# Mutations in a nanobody against a Chloroflexota general stress protein 17M-like domain

Target sequence: MAKTVVRLFKDSQQAEKAVADLKAAGYTAEDIGILTASISAAKRLAGDTTIAKDLSLPEAGPVCAIGPVAAVLNEVLTSKGDGEAALAATLNIPEETVKYYEFGVAMGGVLISVHTDEGRSSKAQEILRFAGAETIEKGARWSKSPGFASASRMTQTNPIDAPMSGDFRRY

Starting nanobody sequence: QVQLQESGGGLVQAGGSLRLSCAVSGIIFSDYNLYWYRQAPGKQRELVAIIPSEGGPFYADSAKGRFTISRDNTKNTVYLQMDNLKPEDTAVYYCNARLRYTQYWGQGTQVTVSS

Predicted starting complex, target first:
Amino acid sequence: MAKTVVRLFKDSQQAEKAVADLKAAGYTAEDIGILTASISAAKRLAGDTTIAKDLSLPEAGPVCAIGPVAAVLNEVLTSKGDGEAALAATLNIPEETVKYYEFGVAMGGVLISVHTDEGRSSKAQEILRFAGAETIEKGARWSKSPGFASASRMTQTNPIDAPMSGDFRRY
Amino acid sequence: QVQLQESGGGLVQAGGSLRLSCAVSGIIFSDYNLYWYRQAPGKQRELVAIIPSEGGPFYADSAKGRFTISRDNTKNTVYLQMDNLKPEDTAVYYCNARLRYTQYWGQGTQVTVSS
Repeated sequence: MAKTVVRLFKDSQQAEKAVADLKAAGYTAEDIGILTASISAAKRLAGDTTIAKDLSLPEAGPVCAIGPVAAVLNEVLTSKGDGEAALAATLNIPEETVKYYEFGVAMGGVLISVHTDEGRSSKAQEILRFAGAETIEKGARWSKSPGFASASRMTQTNPIDAPMSGDFRRY
Repeated sequence: QVQLQESGGGLVQAGGSLRLSCAVSGIIFSDYNLYWYRQAPGKQRELVAIIPSEGGPFYADSAKGRFTISRDNTKNTVYLQMDNLKPEDTAVYYCNARLRYTQYWGQGTQVTVSS
């Protein structure tokens, strides 16, 4: 069965390691999707693969894409379709989860997807986890350092986000 | 008819604090994701913080631990509390509201941090 493994890296160097390790394990450029707001990170991640530029997503704003993610976003945005919905379908995750990944990407994160099958997905998951990837499901926060956004500031009264209180990874 | 109006900027000594506000009219405020950007002289505009319509905030590394974004949907206002300000925080700060592919920008408010 087809399986897509999706992870967010807070640090582009970790993402570069993940891509290198995936390729060393036999995943090809056609298997690896990449989404980042940084053209310089995209250039380092792409190798010989074409970078799709001049893309925009609702929550992330301007982005660069590589691989399967680039293919789908180029097609949809050329036809003036919904890039967020297309990304959700391609990644096989809910649109709500794509939104949280978009916020991570907007803040400098690198989204990596591995388009594979059930038999190979465990290896891809281990490679991404070893490189330092995190899963953003709902309300997750992310940070390179534990002290940069205090938990008390993240839990200050915000009438909108009360249902998601307290368990976010900082971003 | 949509208006985003920033306020609360000014001159402050390093280590001081400012609270920026952005009052929004002409939209259903509670539906929008709210963003703060800044642009220093000679630099590209950079994202500082996001507070989504649902869920908790996101911060750039430069803002973490010092800045707090919040929103008050009864006042249609998004805030940026800036503590322990540094000279490198000197910039024009802009609020931005987004829903799907629609976005609106404020005019900006100047923040100047003297050493």

The target was a general stress protein 17M-like domain-containing protein from Chloroflexota. The starting binder's CDR2, with nearby CDR1 and framework residues, covered a helical face bearing the target's Tyr100, Phe103, Ala106 and Met107. CDR1 and CDR3 also reached the target's loop residues Pro58 and Glu59, and CDR3 met its Gly83.

All structures and outcomes here were computed, and none came from an assay. Each mutant was made from, and compared with, the best design so far, called the reference. Mutations were always in the binder, and numbering runs sequentially along each chain, without an antibody scheme.

Mutant 1. With lysine in place of Tyr35 (CDR1) and tryptophan in place of Arg100 (CDR3), contact with the target was predicted to weaken greatly. Tyr35 had hydrogen-bonded to the backbone of target Glu59, while Arg100 had only grazed target Pro58 and Asp82. No reliable pose emerged, and the two mutations' effects could not be separated.

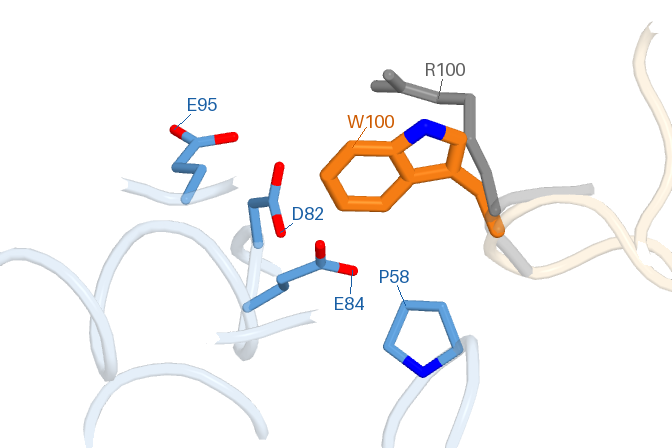
Tryptophan (orange) in place of Arg100 (gray), laid onto the earlier pose near target Pro58, Asp82, Glu84 and Glu95 (blue). Here and below, any dashes link polar atoms that lie close in one sampled model; the text counts only contacts that most of the models share.

Mutant 2. Carrying methionine in place of Tyr35 and glutamine in place of Tyr101 (CDR3), the modelled complex appeared far less stable than the reference. Tyr101 had packed against target Pro58 and hydrogen-bonded to the backbone of target Gly83. Two rings and their hydroxyls went at once, and the binder found no dependable placement.

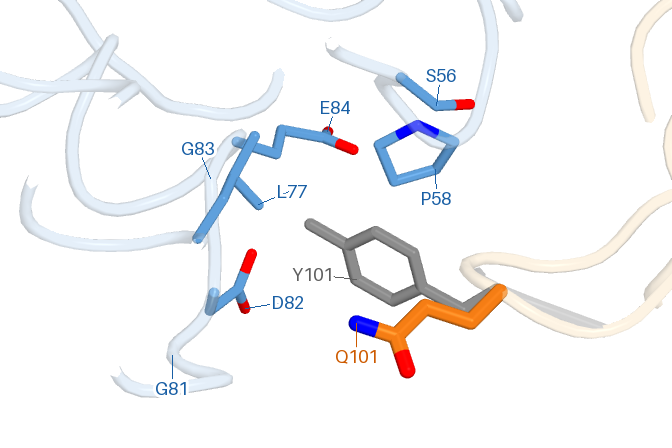
Glutamine in place of Tyr101, laid onto the earlier pose near target Pro58, Asp82 and Gly83.

Mutant 3. With lysine in place of Tyr101 alone, predicted binding was severely impaired, and the pose was uncertain. Lysine can donate hydrogen bonds, but a flexible, charged chain was probably a poor substitute for a flat ring lying against target Pro58.

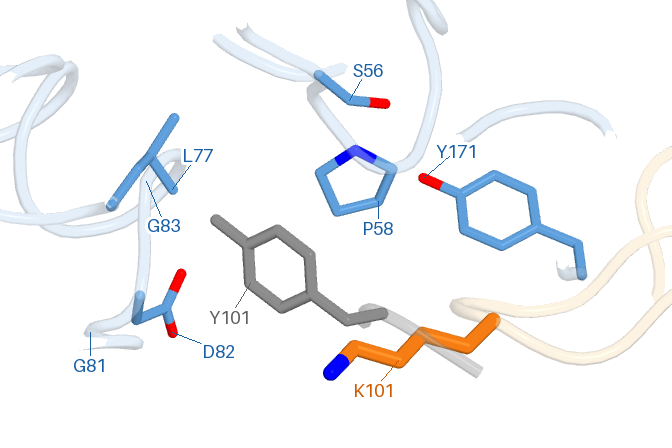
Lysine in place of Tyr101, with target Pro58, Asp82 and Gly83.

Mutant 4. With phenylalanine in place of Tyr35, contact was expected to weaken sharply. The ring stayed and only the hydroxyl went, yet no convincing pose remained. This suggested that the hydrogen bond to the backbone of target Glu59 helped anchor the binder.

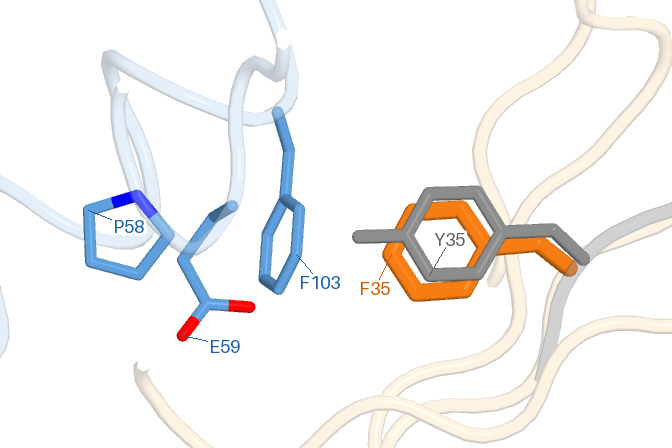
Phenylalanine in place of Tyr35, with target Pro58, Glu59 and Phe103.

Mutant 5. Carrying asparagine in place of Tyr59 (CDR2), the modelled complex appeared far more stable, and this mutant became the reference. Tyr59 had only brushed target Met107. In a shifted pose, Asn59 formed a backbone-to-backbone hydrogen bond with target Trp142, and binder Gly56 formed another with target Ala140. Binder Pro52 gained packing on target Tyr100, and binder Glu54 a salt bridge to target Lys138. Since the new bond at 59 used the main chain, the benefit may have come from letting CDR2 settle alongside this target loop.

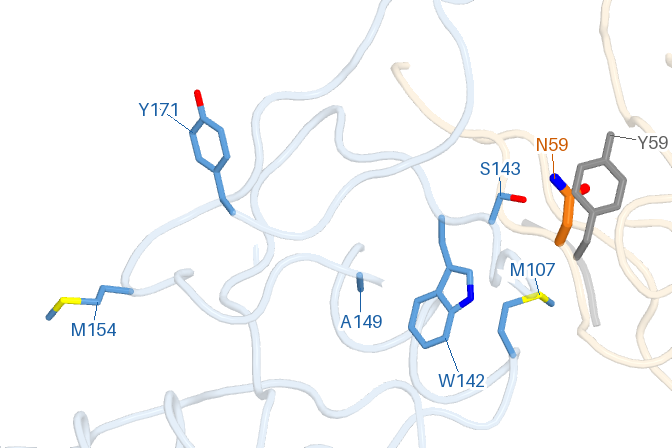
Asparagine in place of Tyr59, with target Met107, Trp142 and Ser143.

Mutant 6. With valine in place of Ile50 and methionine in place of Pro52, both in CDR2, predicted binding was badly impaired. Ile50 had rested on target Phe103 and Met107, and Pro52 on target Tyr100 and Phe103. Both replacements were nonpolar, but no reliable pose survived, so this face may have required particular shapes as well as hydrophobicity.

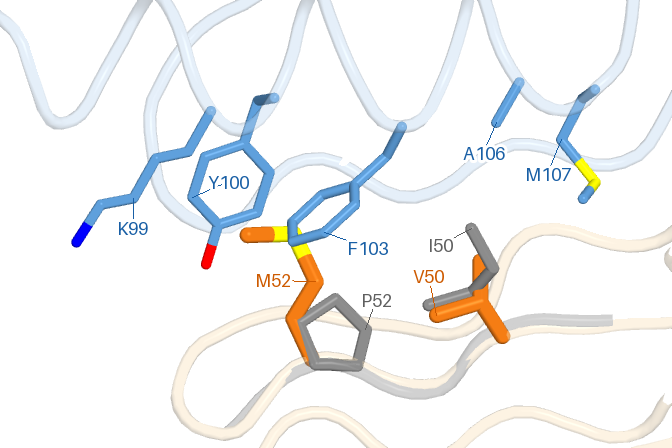
Valine in place of Ile50 and methionine in place of Pro52, laid onto the earlier pose near target Tyr100, Phe103 and Met107.

Mutant 7. With serine in place of Gly55 (CDR2), contact was predicted to weaken greatly. Gly55 had lightly touched target Tyr100, Gly139 and Ala140, whereas serine made no lasting contact. Binder Pro52 and Glu54 lost their hold on target Tyr100, and Glu54 exchanged its salt bridge with target Lys138 for an unfavorable approach to target Glu96. The loop may have needed a backbone conformation that glycine adopts most easily.

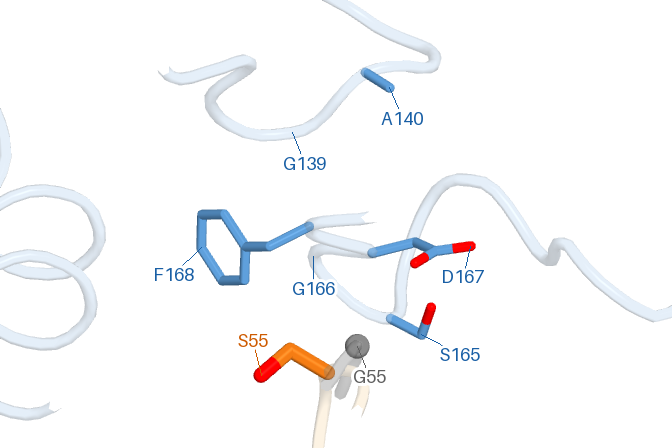
Serine in place of Gly55, with target Gly139 and Ala140.

Mutant 8. Carrying arginine in place of Tyr35 and leucine in place of Phe58 (CDR2), the modelled complex appeared less stable than the reference. Arginine kept the hydrogen bond to the backbone of target Glu59 and added a salt bridge with that residue. Leucine still met target Tyr100, Phe103 and Trp142, but lost the ring's reach to target Gly104, Met107, Ile136, Ala140 and Arg141. The pose moved, and binder Gly56 bonded to target Tyr100 instead of Ala140. The lost packing plausibly outweighed the gains, though neither mutation was isolated here.

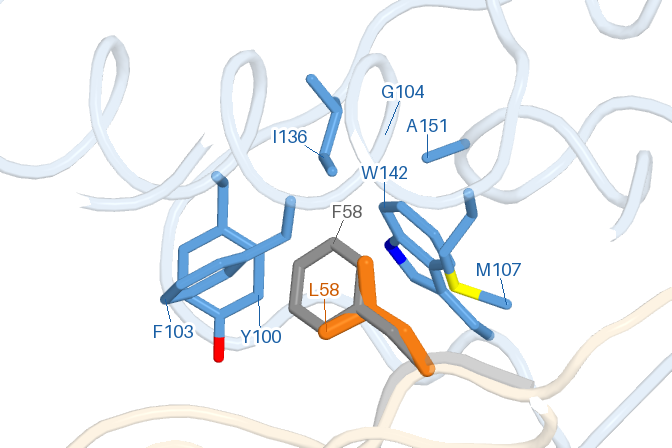
Leucine in place of Phe58, with the old binder laid onto the new pose near target Tyr100, Phe103, Met107 and Trp142.

Mutant 9. With aspartate in place of Glu54 (CDR2) and phenylalanine in place of Tyr101, predicted binding was severely impaired. Aspartate kept the salt bridge to target Lys138 and added a hydrogen bond to target Tyr100, but sat near the like-charged target Glu96. Phe101 still packed on target Pro58 but lost the packing and hydrogen bond that tyrosine had made with target Asp82 in this reference. Binder Gly56 and Phe58 also let go of target Ala140. Charge repulsion, the missing hydroxyl or both could have been responsible.

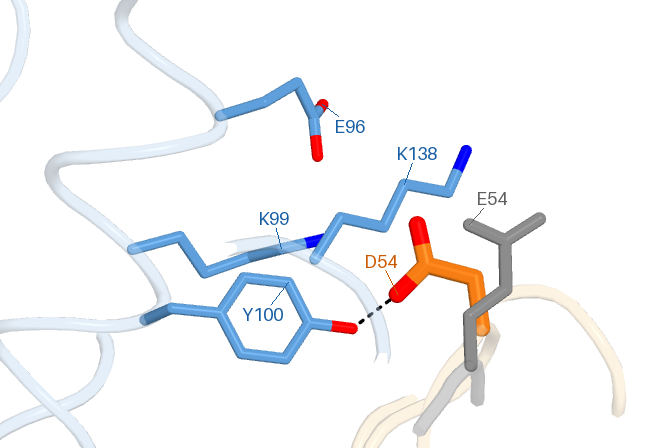
Aspartate in place of Glu54, with target Glu96, Tyr100 and Lys138.

Mutant 10. With glycine in place of Glu54 and threonine in place of Pro57 (CDR2), contact was predicted to strengthen, and both mutations joined Asn59 in the reference. Gly54 gave up the salt bridge to target Lys138 but kept its backbone hydrogen bond to target Tyr100, and binder Gly55 added another. Thr57 retained proline's main-chain bond with target Trp142, gained one with target Ala140 and hydrogen-bonded to target Arg141, while binder Gly56 and Phe58 released Ala140. Unlike proline, threonine has a backbone NH and a hydroxyl, which may have suited pairing with this loop. Neither mutation could be credited alone.

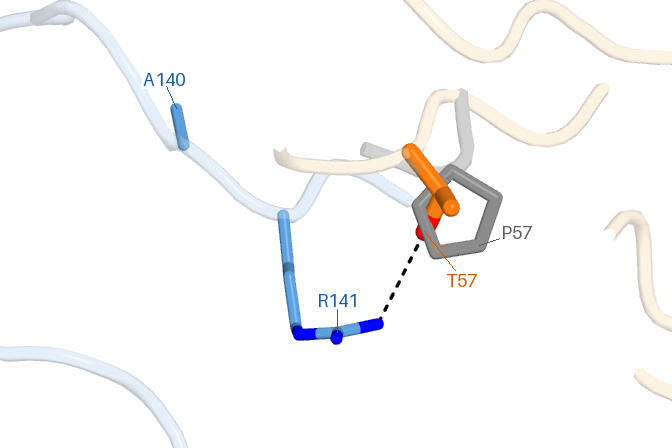
Threonine in place of Pro57, with target Ala140 and Arg141.

Mutant 11. Carrying leucine in place of Phe58 by itself, the modelled complex appeared much less stable than the reference. Leucine retained target Phe103, Met107 and Trp142 but no longer reached Tyr100, Gly104 or Ile136. As the pose shifted, binder Thr57 lost its bonds to target Ala140 and Arg141, and framework Asp61 left target Lys144. The broad ring seemed necessary to span the helix and the adjoining loop.

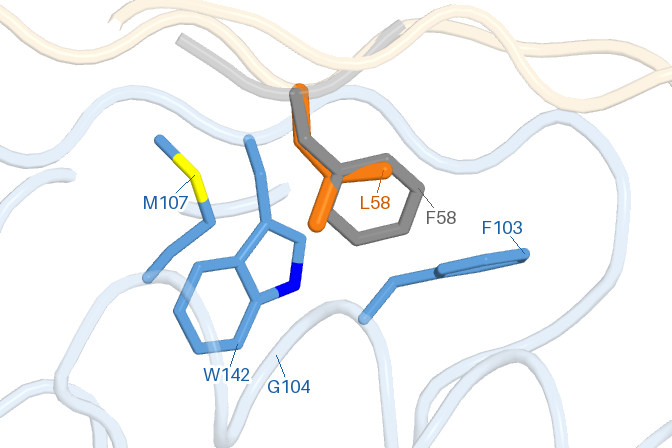
Leucine in place of Phe58, with the old binder laid onto the new pose near target Phe103, Met107 and Trp142.

Mutant 12. With glycine in place of Asn33 (CDR1) and isoleucine in place of Thr57, predicted binding was impaired. Glycine lost asparagine's packing on target Phe103, and the pose shifted. Isoleucine preserved the main-chain bonds with target Ala140 and Trp142 but, lacking a hydroxyl, merely packed against target Arg141. Either loss might have mattered.

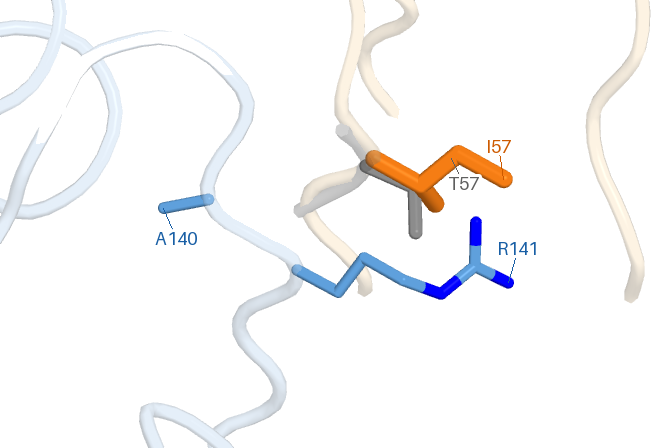
Isoleucine in place of Thr57, with target Ala140 and Arg141.

Mutant 13. With tryptophan in place of Phe58 and glutamine in place of Tyr101, contact was expected to weaken greatly. The pair enlarged the ring between target Phe103 and Trp142 and removed the one against target Pro58. No trustworthy pose was left to show which mattered more.

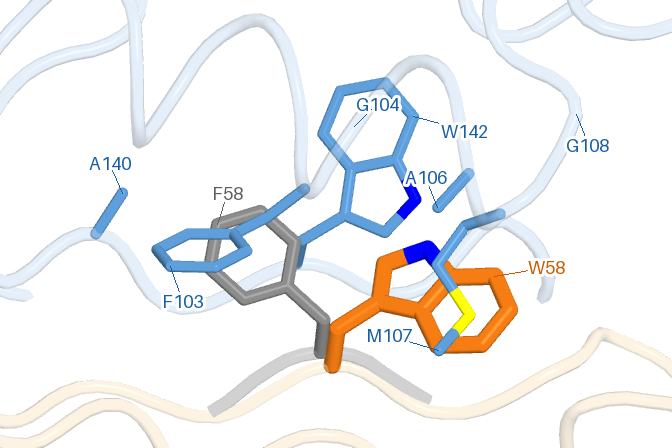
Tryptophan in place of Phe58, laid onto the earlier pose near target Phe103, Met107 and Trp142.

Mutant 14. Carrying only tryptophan in place of Phe58, the modelled complex appeared far less stable than the reference. This mutation was enough to leave the pose undefined. Phenylalanine had fitted closely among target Tyr100, Phe103, Gly104, Met107, Ile136 and Trp142, probably leaving too little room for a double ring.

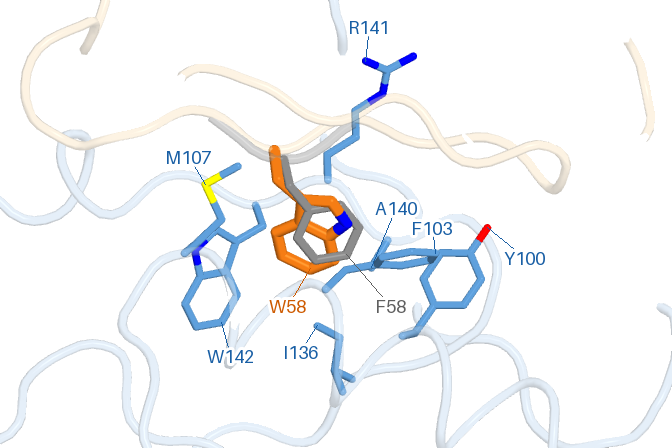
Tryptophan in place of Phe58, laid onto the earlier pose near target Tyr100, Phe103, Ile136 and Trp142.

Mutant 15. With tryptophan in place of Gly54, predicted binding was severely impaired, with no dependable pose. Gly54 had bonded to target Tyr100 through its backbone. Glutamate and aspartate had made that bond too, so a side chain could fit here, but tryptophan may have been too bulky.

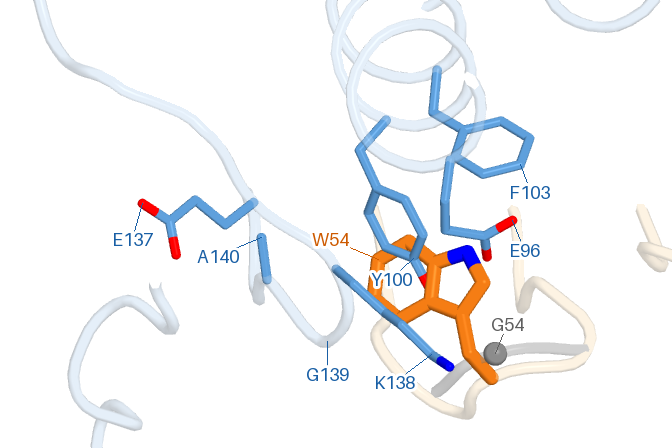
Tryptophan in place of Gly54, laid onto the earlier pose near target Glu96, Tyr100 and Lys138.

Mutant 16. With valine in place of Phe58, contact was predicted to weaken sharply. Of the ring's target partners, valine kept only Met107. The binder moved, Gly54 lost its bond to target Tyr100, and Thr57 came unpaired from target Ala140 and Trp142. As with leucine, underfilling this space seemed to loosen the neighboring hydrogen bonds.

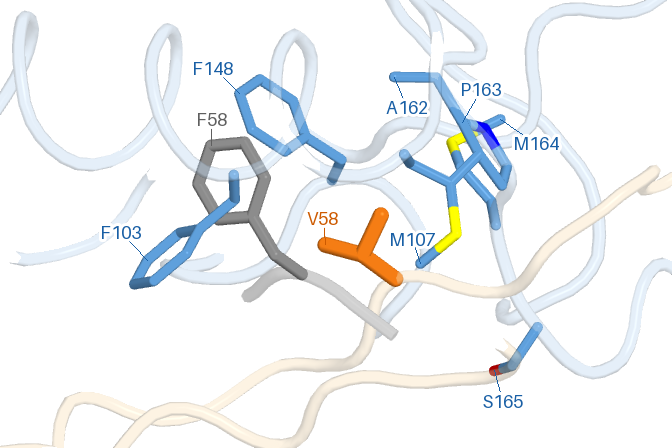
Valine in place of Phe58, with target Phe103 and Met107.

Mutant 17. Carrying methionine in place of Pro52 and valine in place of Phe58, the modelled complex appeared far less stable than the reference. Both original residues had packed on target Tyr100 and Phe103, and no credible pose remained. Valine alone had already been very costly, so methionine's share was unknown.

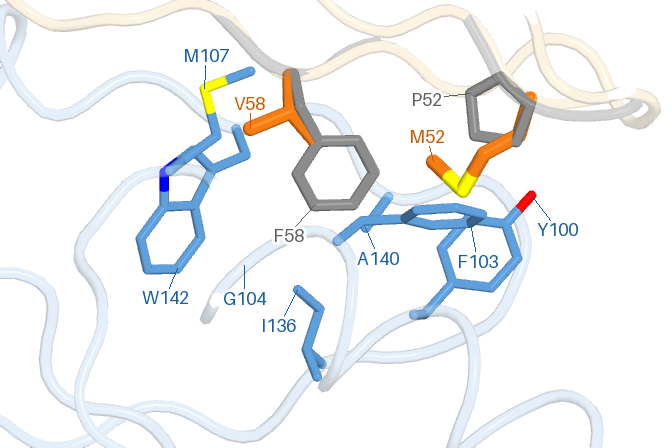
Methionine in place of Pro52 and valine in place of Phe58, laid onto the earlier pose near target Tyr100, Phe103 and Trp142.

Mutant 18. With glycine in place of Arg100, predicted binding was essentially unchanged, and the reference was kept. Arginine had formed salt bridges with target Asp82 and Glu84 but also lay near the positive target Lys99. Glycine only skimmed target Pro58 and Glu59, while binder Tyr101 gained packing on target Leu57. The salt bridges may have been worth little, or their loss was offset by the new packing and relief from repulsion.

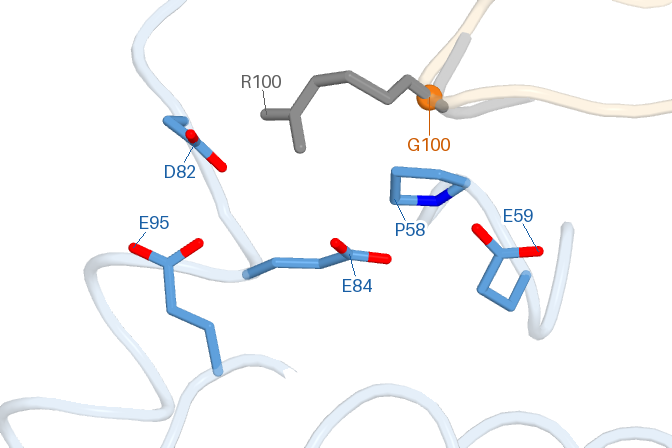
Glycine in place of Arg100, with target Pro58, Glu59, Asp82 and Glu84.

The best design overall was mutant 10, with glycine in place of Glu54, threonine in place of Pro57 and asparagine in place of Tyr59. Its interface was confidently modelled, and its predicted binding was far better than the start's.

Final nanobody sequence: QVQLQESGGGLVQAGGSLRLSCAVSGIIFSDYNLYWYRQAPGKQRELVAIIPSGGGTFNADSAKGRFTISRDNTKNTVYLQMDNLKPEDTAVYYCNARLRYTQYWGQGTQVTVSS

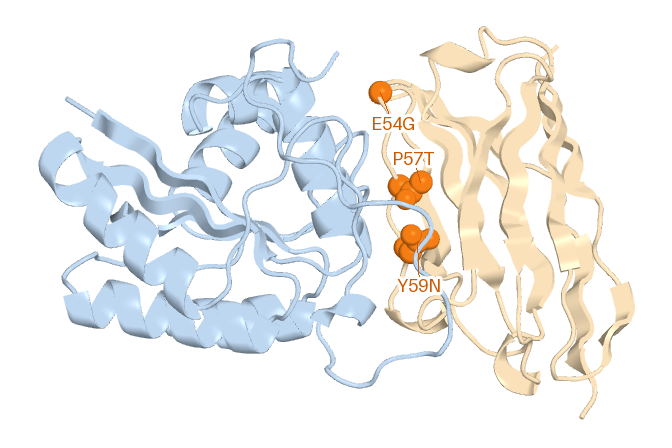
The whole final complex, with the target pale blue, the binder pale orange and the side chains that differ from the start as orange spheres.

The predictions favored a closely fitted nonpolar core over the target's Tyr100, Phe103 and Met107. Binder position 58 needed phenylalanine, with leucine and valine apparently too small and tryptophan too large. Binder Asn33, Leu47, Ile50 and Pro52 completed this packing, though none was tested alone.

Beside the core, the predictions favored a CDR2 backbone able to bond with target Tyr100, Ala140 and Trp142. That meant asparagine rather than tyrosine at 59, glycine at 55 and, as a pair, glycine at 54 with threonine at 57. At the other edge, they favored keeping binder Tyr35 for its hydrogen bond to target Glu59, and binder Tyr101 for its ring on target Pro58 and its bond to target Gly83.

The changes to avoid were stripping Tyr35 of its hydroxyl, putting lysine at 101, resizing Phe58, adding bulk at 54 or giving 55 even a small side chain. Salt bridges were a poor guide, since those from binder positions 54 and 100 were given up with no net predicted loss.